The target is a bacterial helix-turn-helix transcriptional regulator.

Target sequence: MAANPELEKFGKQLRKLRKTRELSQEKLAELTGLHRTYIGGIERGERNVSLVNIVRLAKALSVSPSELLKQIE

Starting antibody Fv, numbered sequentially along each chain: VH: EVQLVQSGAEVKKPGSSVKVSCKASGGTLDYYIVSWVRQAPGQGLEWMGGIYVSLGKANYAQKFQGRVTITADESTSTAYMELSSLRSEDTAVYYCARQGDSRWFLASWGQGTLVTVSS VL: NFMLTQPHSVSESPGKTVTISCTRSSGSVSSYYVYWYQQRPGSAPTTVIYRSNKRASGVPDRFSGSIDSSSNSASLTISGLKTEDEADYYCQSIDSDKDIVVFGGGTKLTVL

Computed backbone of the complex, before any changes:
């Protein structure tokens, strides 16, 4: 898939928040019910994450969904 | 600034249960982790467990597994801790705390709730 | 699980410097943040240091936190000690993959 600036921005923000929360990709996968490789793909800007999964990620990261989208504004 | 207001002191008999509430005002519990910490008289702080409020997912310290239940109600911005099969050793002040910028950083604390277990 | 070991008590004179240690029994102290809380009698704990070395809002710059990987310990250092610093101090750390939270046993600081 060709690079998408919005997916890259979201992926970088996800990685930043995950690391701030001291979560491994494996632990975030456990909390969300998503596969670790899917999370890795999101963080690399390779996957177009759904609204439902954005909310699921926000809940597991203990941030509002708006914080995950902050860099897209 | 969030304020965490806990329910009042309780006196309980051995073998009973207690449920302590923790209500947020001036803020929300949505998308936060709330922890419960107790302190027996003259003793140190002891983490009991916490809840990812918006996930509804609780995690417990091994010592309390099977006796403690932590829940939250997003609509009322209130977290709860219920401790069952009370013993005299459970006499303590019970604190709730809301997460800061790390999941297990206890940034904002409630005033504490004294639970006394006596026959 | 891991343990955090603190001295039971420390004392020092006003104006001097005191250091309170917090030694982690297993896992690296540098892999996870350390938090320091102050508790005065009859009050809930309040944050002094978060994320190992950052002062909480309103905390004087004479309070500092540090990590020593060789001893696998964290330290809270209070310089220019004042009588108002007399309190109990607790360190806290985690194992975030296992969702394990541990407090140290606490240190009573007396200012004589």
């Amino acid at each position: 898939m060709a690079a998408n600036p919005e997916l890259e921005k979201f992926g970088k923000q996800l990685r930043k928040l995950r690391k701030t929360r001291e979560l491994s990709q494996e632990k975030l996968a456990e909390l969300t019910g998503l596969h670790r490789t899917y999370i890795g793909g999101i963080e690399r800007g390779e996957r177009n994450v759904s609204l439902v999964n954005i909310v699921r990620l926000a809940k597991a990261l203990s941030v509002s969904p708006s914080e995950l989208l902050k860099q897209i504004e | 600034e969030v304020q965490l207001v806990q329910s009042g002191a309780e006196v309980k008999k051995p073998g009973s249960s207690v449920k302590v509430s923790c209500k947020a005002s001036g803020g929300t519990l949505d998308y936060y982790i709330v922890s419960w910490v107790r302190q027996a008289p003259g003793q140190g702080l002891e983490w009991m467990g916490g809840i990812y409020v918006s996930l509804g997912k609780a995690n417990y310290a091994q010592k309390f597994q099977g006796r403690v239940t932590i829940t939250a109600d997003e609509s009322t911005s209130t977290a709860y801790m219920e401790l069952s099969s009370l013993r005299s050793e459970d006499t303590a002040v019970y604190y709730c705390a809301r997460q800061g910028d790390s999941r297990w950083f206890l940034a904002s604390w409630g005033q504490g709730t004294l639970v006394t277990v006596s026959s | 699980n891991f343990m955090l070991t603190q001295p039971h008590s420390v004392s020092e004179s006003p104006g001097k410097t005191v250091t309170i240690s917090c030694t982690r029994s297993s896992g690296s102290v540098s892999s996870y943040y350390v938090y320091w809380y102050q508790q005065r009698p009859g009050s809930a704990p309040t944050t002094v240091i978060y994320r190992s070395n950052k002062r909480a809002s309103g905390v004087p710059d004479r309070f500092s936190g540090s990590i020593d990987s060789s001893s696998n310990s964290a330290s809270l250092t209070i310089s220019g000690l004042k009588t108002e610093d007399e309190a109990d101090y607790y360190c806290q750390s985690i194992d975030s993959d296992k969702d394990i939270v541990v407090f140290g046993g606490g240190t009573k600081l007396t200012v004589l």

Nothing was measured at the bench; all structures and outcomes here are computed predictions.

## Round 1: heavy-chain Ser54 and Leu55

The binding prediction for heavy-chain Ser54→Trp with Leu55→Glu was a large loss against the starting design. In CDR-H2, Ser54 had rested on target Lys59, and Leu55 on Lys59 and Ala60. The variant could not be placed reliably, so the added bulk and the new charge both remained suspects.

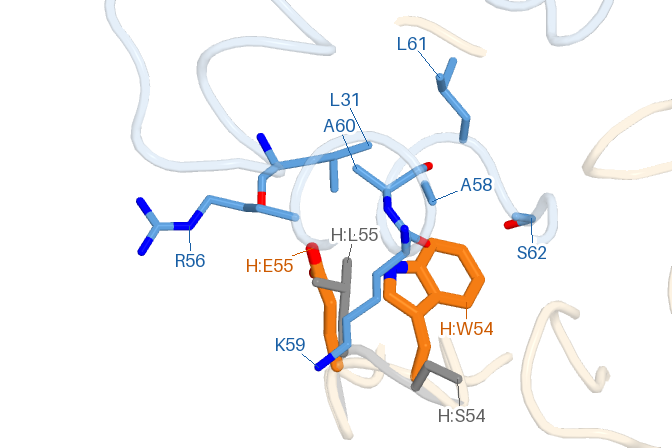
Heavy-chain Ser54→Trp and Leu55→Glu superimposed on the earlier pose near target Lys59 and Ala60, with old side chains gray, new ones orange and target residues blue. In every panel, a dashed line is a polar contact in that particular model; the description keeps to bonds found in a majority of the models.

## Round 2: light-chain Tyr32

Relative to the starting design, light-chain Tyr32→Asn made the Fv a better predicted binder. The tyrosine had only grazed target Glu22, whereas the shorter amide hydrogen-bonded to it, a plausible source of the gain. Light-chain Tyr35 also bonded to Glu22, and heavy-chain Gln99 to the target Ser62 backbone, while light-chain Asp97 lost its bond to target Ser24. This became the working design.

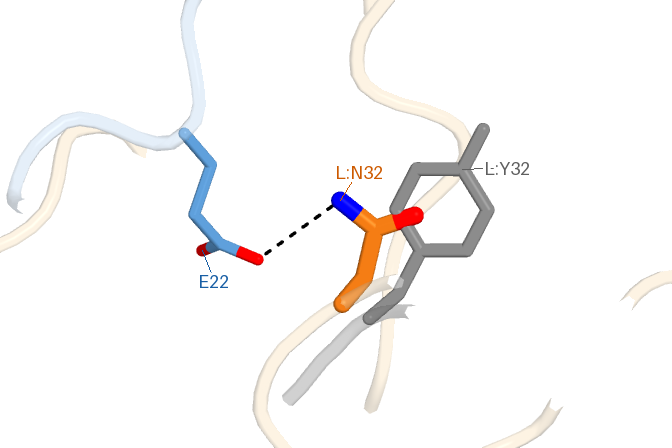
Light-chain Tyr32→Asn beside target Glu22.

## Round 3: heavy-chain Leu55

Heavy-chain Leu55→Phe was predicted to be strongly detrimental to binding, compared with the working design. Leucine had lain against target Lys59 and Ala60; phenylalanine gave no trustworthy pose. Both are hydrophobic, so size or shape probably mattered here.

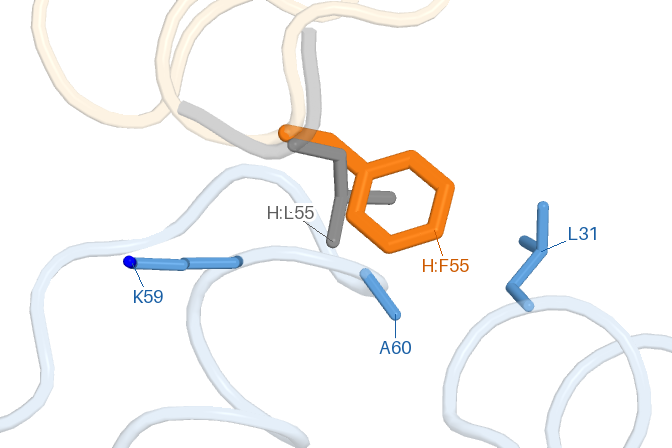
Heavy-chain Leu55→Phe with target Leu31, Lys59 and Ala60.

## Round 4: light-chain Tyr33 and Arg51

The computed verdict on light-chain Tyr33→Phe with Arg51→Glu was a large loss of binding. Phe33 kept the tyrosine's packing and backbone hydrogen bond with target Glu22 and added packing on Thr20. Position 51 only brushed target Thr20 before and after, and heavy-chain Gln99 gained a hydrogen bond to target Ser62. These contacts did not explain the loss.

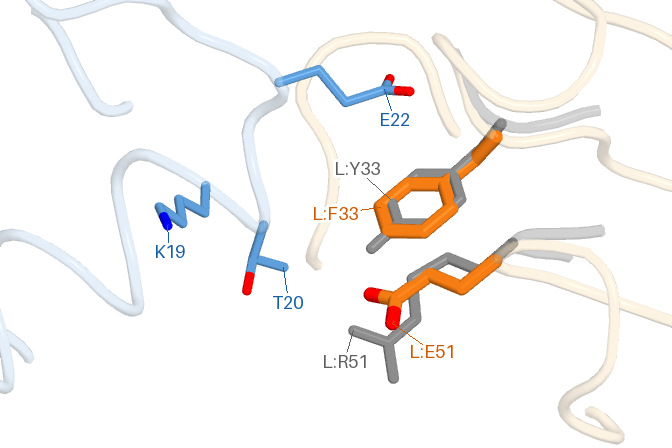
Light-chain Tyr33→Phe and Arg51→Glu near target Thr20 and Glu22.

## Round 5: heavy-chain Ser102

Relative to the working design, heavy-chain Ser102→Ala gave a roughly equivalent predicted binder. Removing the hydroxyl removed a hydrogen bond to the target Thr20 backbone, and light-chain Tyr35 lost its bond to target Glu22. Neither seemed to contribute much, but serine stayed.

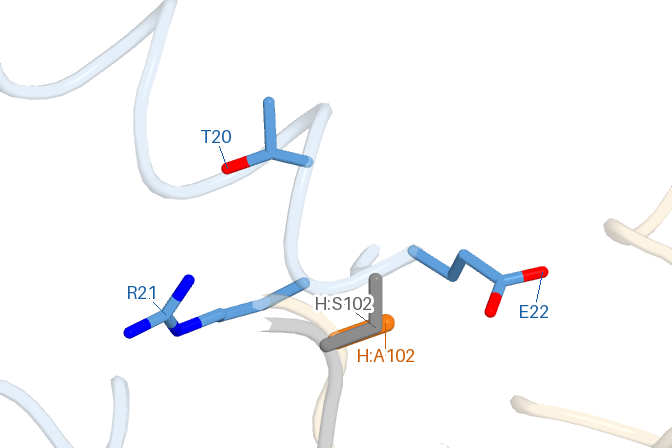
Heavy-chain Ser102→Ala with target Thr20, Arg21 and Glu22.

## Round 6: heavy-chain Gln99 and light-chain Ile94

Heavy-chain Gln99→Asp with light-chain Ile94→Ser was predicted to benefit binding. Position 99 exchanged a hydrogen bond to the target Ser62 backbone for a salt bridge with Arg21, while position 94 largely withdrew from target Glu22. Heavy-chain Leu55 reached target Leu31, and heavy-chain Lys57 approached the similarly charged target Lys27. The hydrogen bonds from heavy-chain Ser102 and light-chain Tyr35 disappeared.

The salt bridge was an attractive explanation, but neither substitution was tried alone. Both were carried forward.

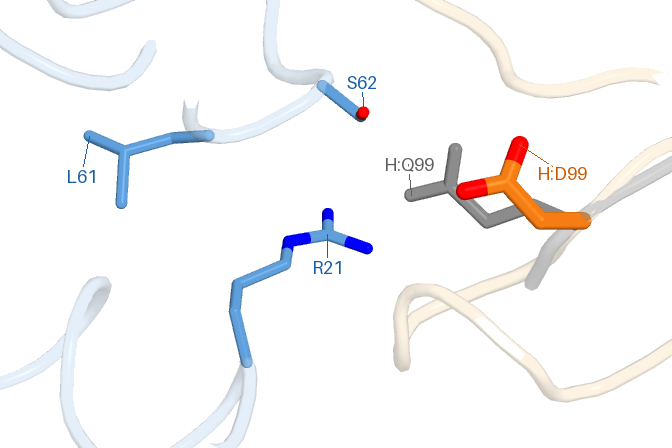
Heavy-chain Gln99→Asp with target Arg21 and Ser62.

## Round 7: light-chain Ser94

The binding prediction for light-chain Ser94→Arg was a loss. Where serine had hardly reached target Glu22, arginine packed against it and formed a salt bridge. However, light-chain Asn32 lost its hydrogen bond to that glutamate, and light-chain Ser96 lost both its packing and its bond to the glutamate's backbone. The new partner apparently displaced more than it supplied.

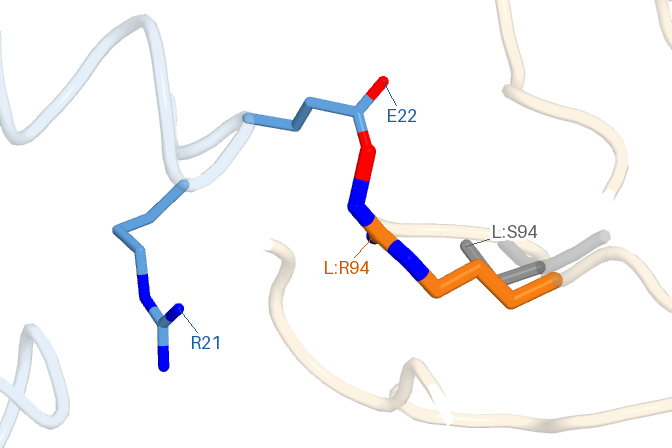
Light-chain Ser94→Arg beside target Arg21 and Glu22.

## Round 8: heavy-chain Ser102

Against the updated working design, heavy-chain Ser102→Ala again gave about as good a predicted binder. This time serine had no hydrogen bond to the target to lose, and both side chains merely skirted target Thr20 and Arg21. Serine was retained.

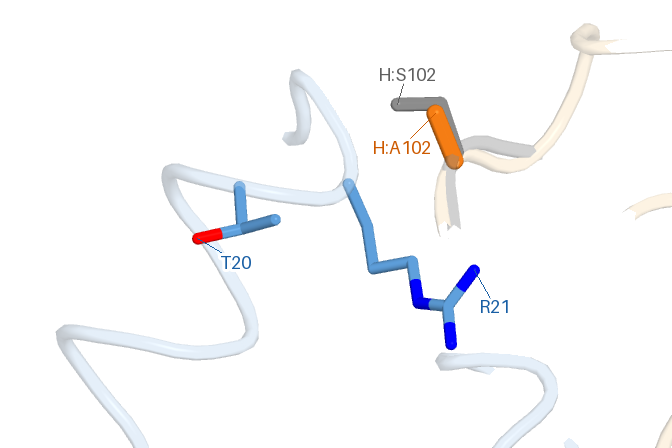
Heavy-chain Ser102→Ala near target Thr20 and Arg21.

## Round 9: heavy-chain Tyr32

Heavy-chain Tyr32→Met was modelled as beneficial for binding and joined the working design. Both residues made only glancing contact with target Ser62, although heavy-chain Ser102 regained its bond to the target Thr20 backbone. That bond had seemed dispensable in round 5, so the contacts left the gain largely unexplained.

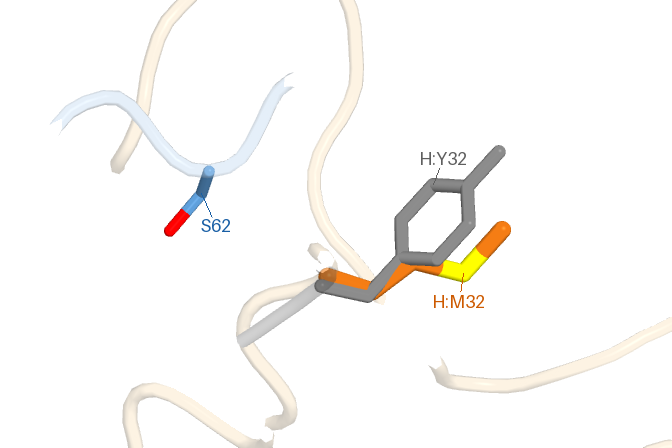
Heavy-chain Tyr32→Met near target Ser62.

## Round 10: heavy-chain Tyr31 and Ile33

For heavy-chain Tyr31→Arg with Ile33→Leu, the computed result was a large loss of binding. In CDR-H1, Tyr31 had spread across target Ala58, Lys59, Val63, Ser64 and Pro65, with Ile33 against Ser62. No dependable pose emerged. Arginine may have been a poor replacement for a broad ring beside a lysine, but its effect could not be separated from the leucine's.

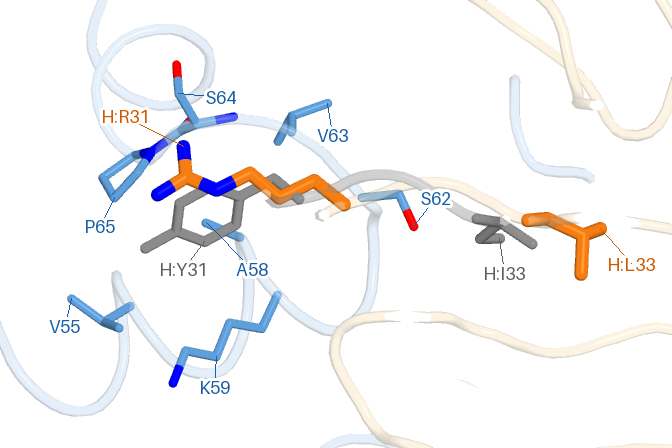
Heavy-chain Tyr31→Arg and Ile33→Leu with target Ala58, Lys59 and Ser62 through Pro65.

## Round 11: heavy-chain Arg103

Relative to the working design, heavy-chain Arg103→Pro made a far poorer predicted binder. Arginine had hydrogen-bonded to the backbone of target Arg21 and Glu22 and packed against Arg21 and Leu23. Proline kept only the Arg21 packing, and neighbouring Ser102 lost its bond to target Thr20. Proline cannot donate hydrogen bonds and constrains the backbone; either could have hurt CDR-H3.

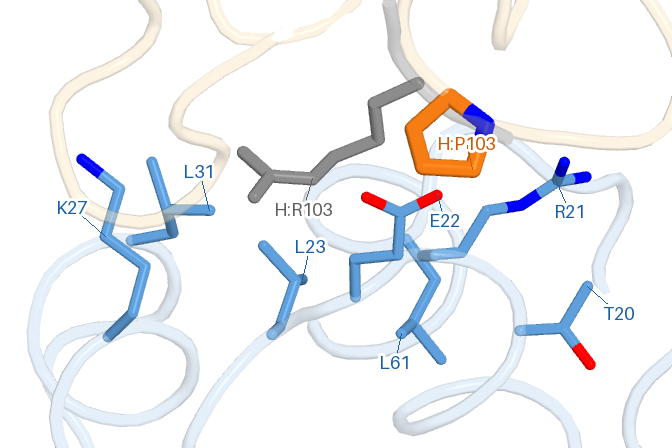
Heavy-chain Arg103→Pro with target Thr20 through Leu23.

## Round 12: heavy-chain Tyr52 and Leu55

Heavy-chain Tyr52→Phe with Leu55→Ile was expected to be highly detrimental to binding. Both positions lost their packing against target Leu31: Phe52 only skimmed Ala60 and Ser62, while Ile55 stayed on Lys59 and Ala60. Light-chain Asn32 gained packing on target Glu22, but heavy-chain Arg103 lost its bond to that residue's backbone. Uncovering Leu31 may explain why such conservative substitutions cost so much together.

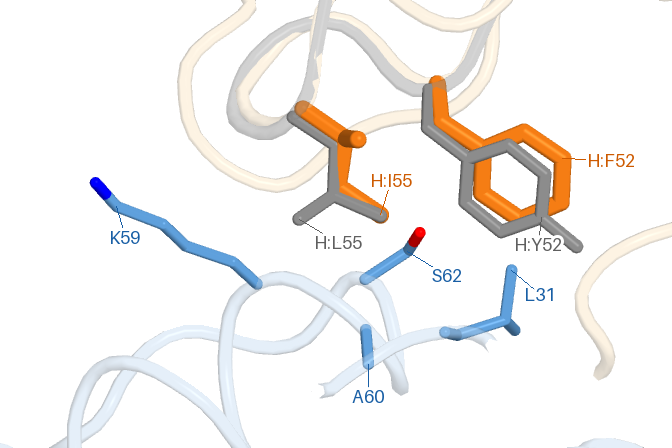
Heavy-chain Tyr52→Phe and Leu55→Ile with target Leu31, Lys59, Ala60 and Ser62.

## Round 13: heavy-chain Tyr52 and Asp101

The binding prediction for heavy-chain Tyr52→Leu with Asp101→Leu was a large loss. Leu52 scarcely reached target Leu31, and Leu101 kept the backbone bond to target Arg21 but not the packing on Thr20. Heavy-chain Tyr31 came off target Ala58 and Lys59, and heavy-chain Arg103 lost its bond to the Arg21 backbone. Restored hydrogen bonds from light-chain Tyr35 and Asp97 evidently did not compensate. Neither substitution could be blamed alone.

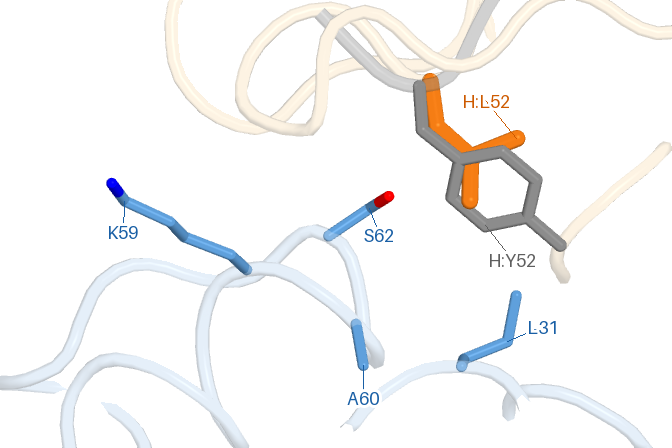
Heavy-chain Tyr52→Leu with target Leu31, Ala60 and Ser62.

## Round 14: light-chain Tyr33

Light-chain Tyr33→Phe alone left the Fv about equal to the working design in predicted binding. The packing and backbone hydrogen bond with target Glu22 survived without the hydroxyl. This pointed to Arg51→Glu, or the combination, as the trouble in round 4, though the background had since changed. Tyrosine stayed.

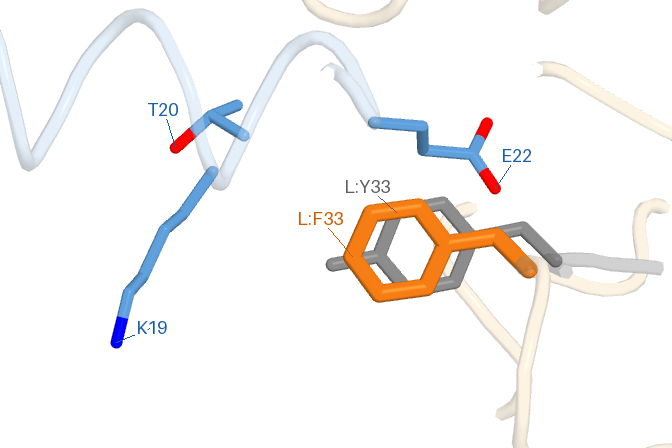
Light-chain Tyr33→Phe near target Lys19, Thr20 and Glu22.

## Round 15: heavy-chain Leu55

Heavy-chain Leu55→Asp was predicted to be severely detrimental to binding. Leucine had spanned target Leu31, Lys59 and Ala60; aspartate just grazed Lys59. Heavy-chain Lys57 moved away from target Lys27 but also left Leu31. A short, charged side chain probably could not cover this largely nonpolar patch, even with a lysine nearby.

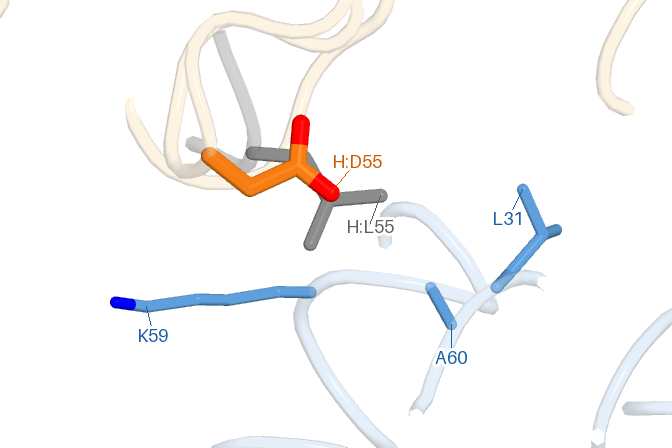
Heavy-chain Leu55→Asp with target Leu31, Lys59 and Ala60.

## Round 16: heavy-chain Tyr31

The computed verdict on heavy-chain Tyr31→Val was a loss of binding. The ring's broad footprint shrank to target Val63 alone. Heavy-chain Ser54 bonded to the target Lys59 backbone, heavy-chain Ser102 packed against target Glu22, and light-chain Asp97 bonded to target Ser24, but these apparently could not replace the lost surface.

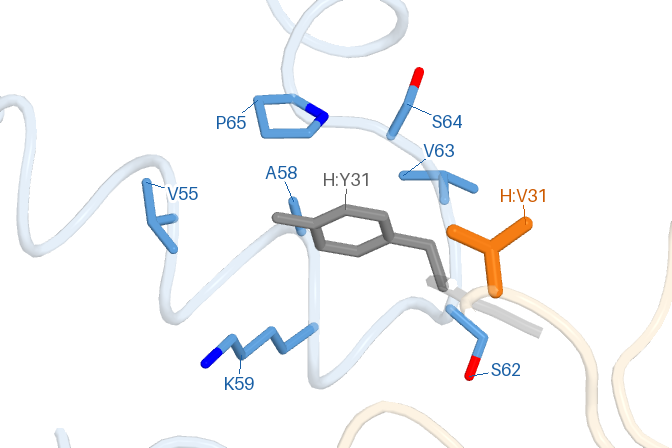
Heavy-chain Tyr31→Val with target Ala58, Lys59 and Val63 through Pro65.

## Round 17: heavy-chain Tyr52

Relative to the working design, heavy-chain Tyr52→Lys made a much poorer predicted binder. Tyrosine had leaned on target Leu31, and the lysine variant had no reliable placement. A flexible, charged side chain presumably suited that leucine less well than the ring did.

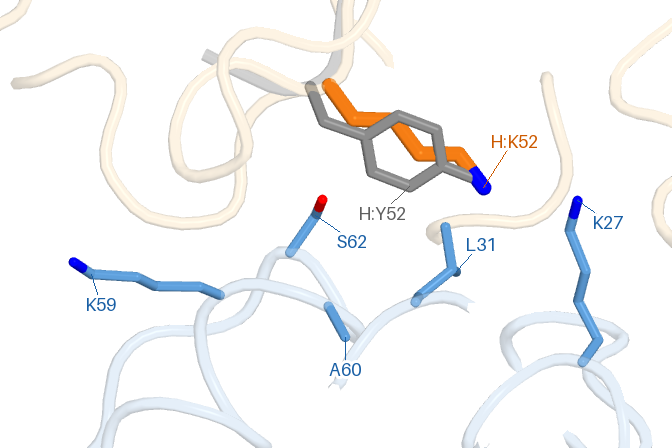
Heavy-chain Tyr52→Lys superimposed on the earlier pose near target Lys27, Leu31 and Ala60.

## What the predictions favor

The best design came from round 9 and was predicted to bind far better than the start. It carried heavy-chain Tyr32→Met and Gln99→Asp with light-chain Tyr32→Asn and Ile94→Ser.

Final sequence: VH: EVQLVQSGAEVKKPGSSVKVSCKASGGTLDYMIVSWVRQAPGQGLEWMGGIYVSLGKANYAQKFQGRVTITADESTSTAYMELSSLRSEDTAVYYCARDGDSRWFLASWGQGTLVTVSS VL: NFMLTQPHSVSESPGKTVTISCTRSSGSVSSNYVYWYQQRPGSAPTTVIYRSNKRASGVPDRFSGSIDSSSNSASLTISGLKTEDEADYYCQSSDSDKDIVVFGGGTKLTVL

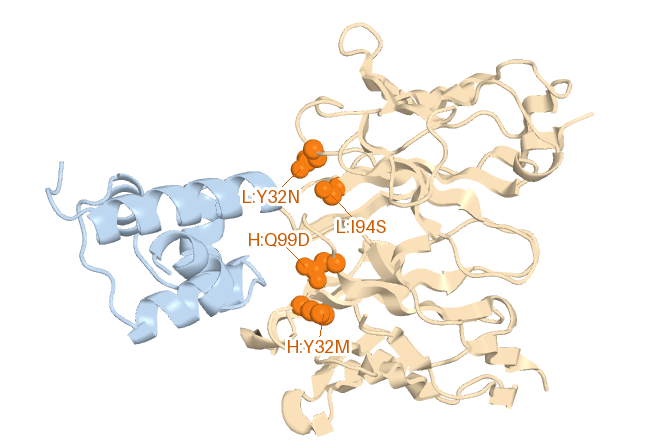
The final complex, with the target pale blue, the binder pale orange and side chains that differ from the start as orange spheres.

The predictions favored closely fitted packing on one side of the site: the broad ring of heavy-chain Tyr31 over target Ala58, Lys59 and Val63 through Pro65, and heavy-chain Tyr52 and Leu55 around target Leu31. Every variant touching these positions fared worse, although several included a second substitution. Charge at 52 or 55, phenylalanine at 55 and a small side chain at 31 were the clearest things to avoid.

Around target Arg21 and Glu22, they favored well-placed polar partners: a hydrogen-bonding amide at light-chain 32, a long donor in heavy-chain Arg103, and acidic heavy-chain Asp99 together with small light-chain Ser94. Methionine was preferred to tyrosine at heavy-chain 32 for unclear reasons, while the hydroxyls of heavy-chain Ser102 and light-chain Tyr33 seemed optional. The predictions argued against proline at heavy-chain 103, and against an arginine at light-chain 94 that reached Glu22 at the expense of its existing partners.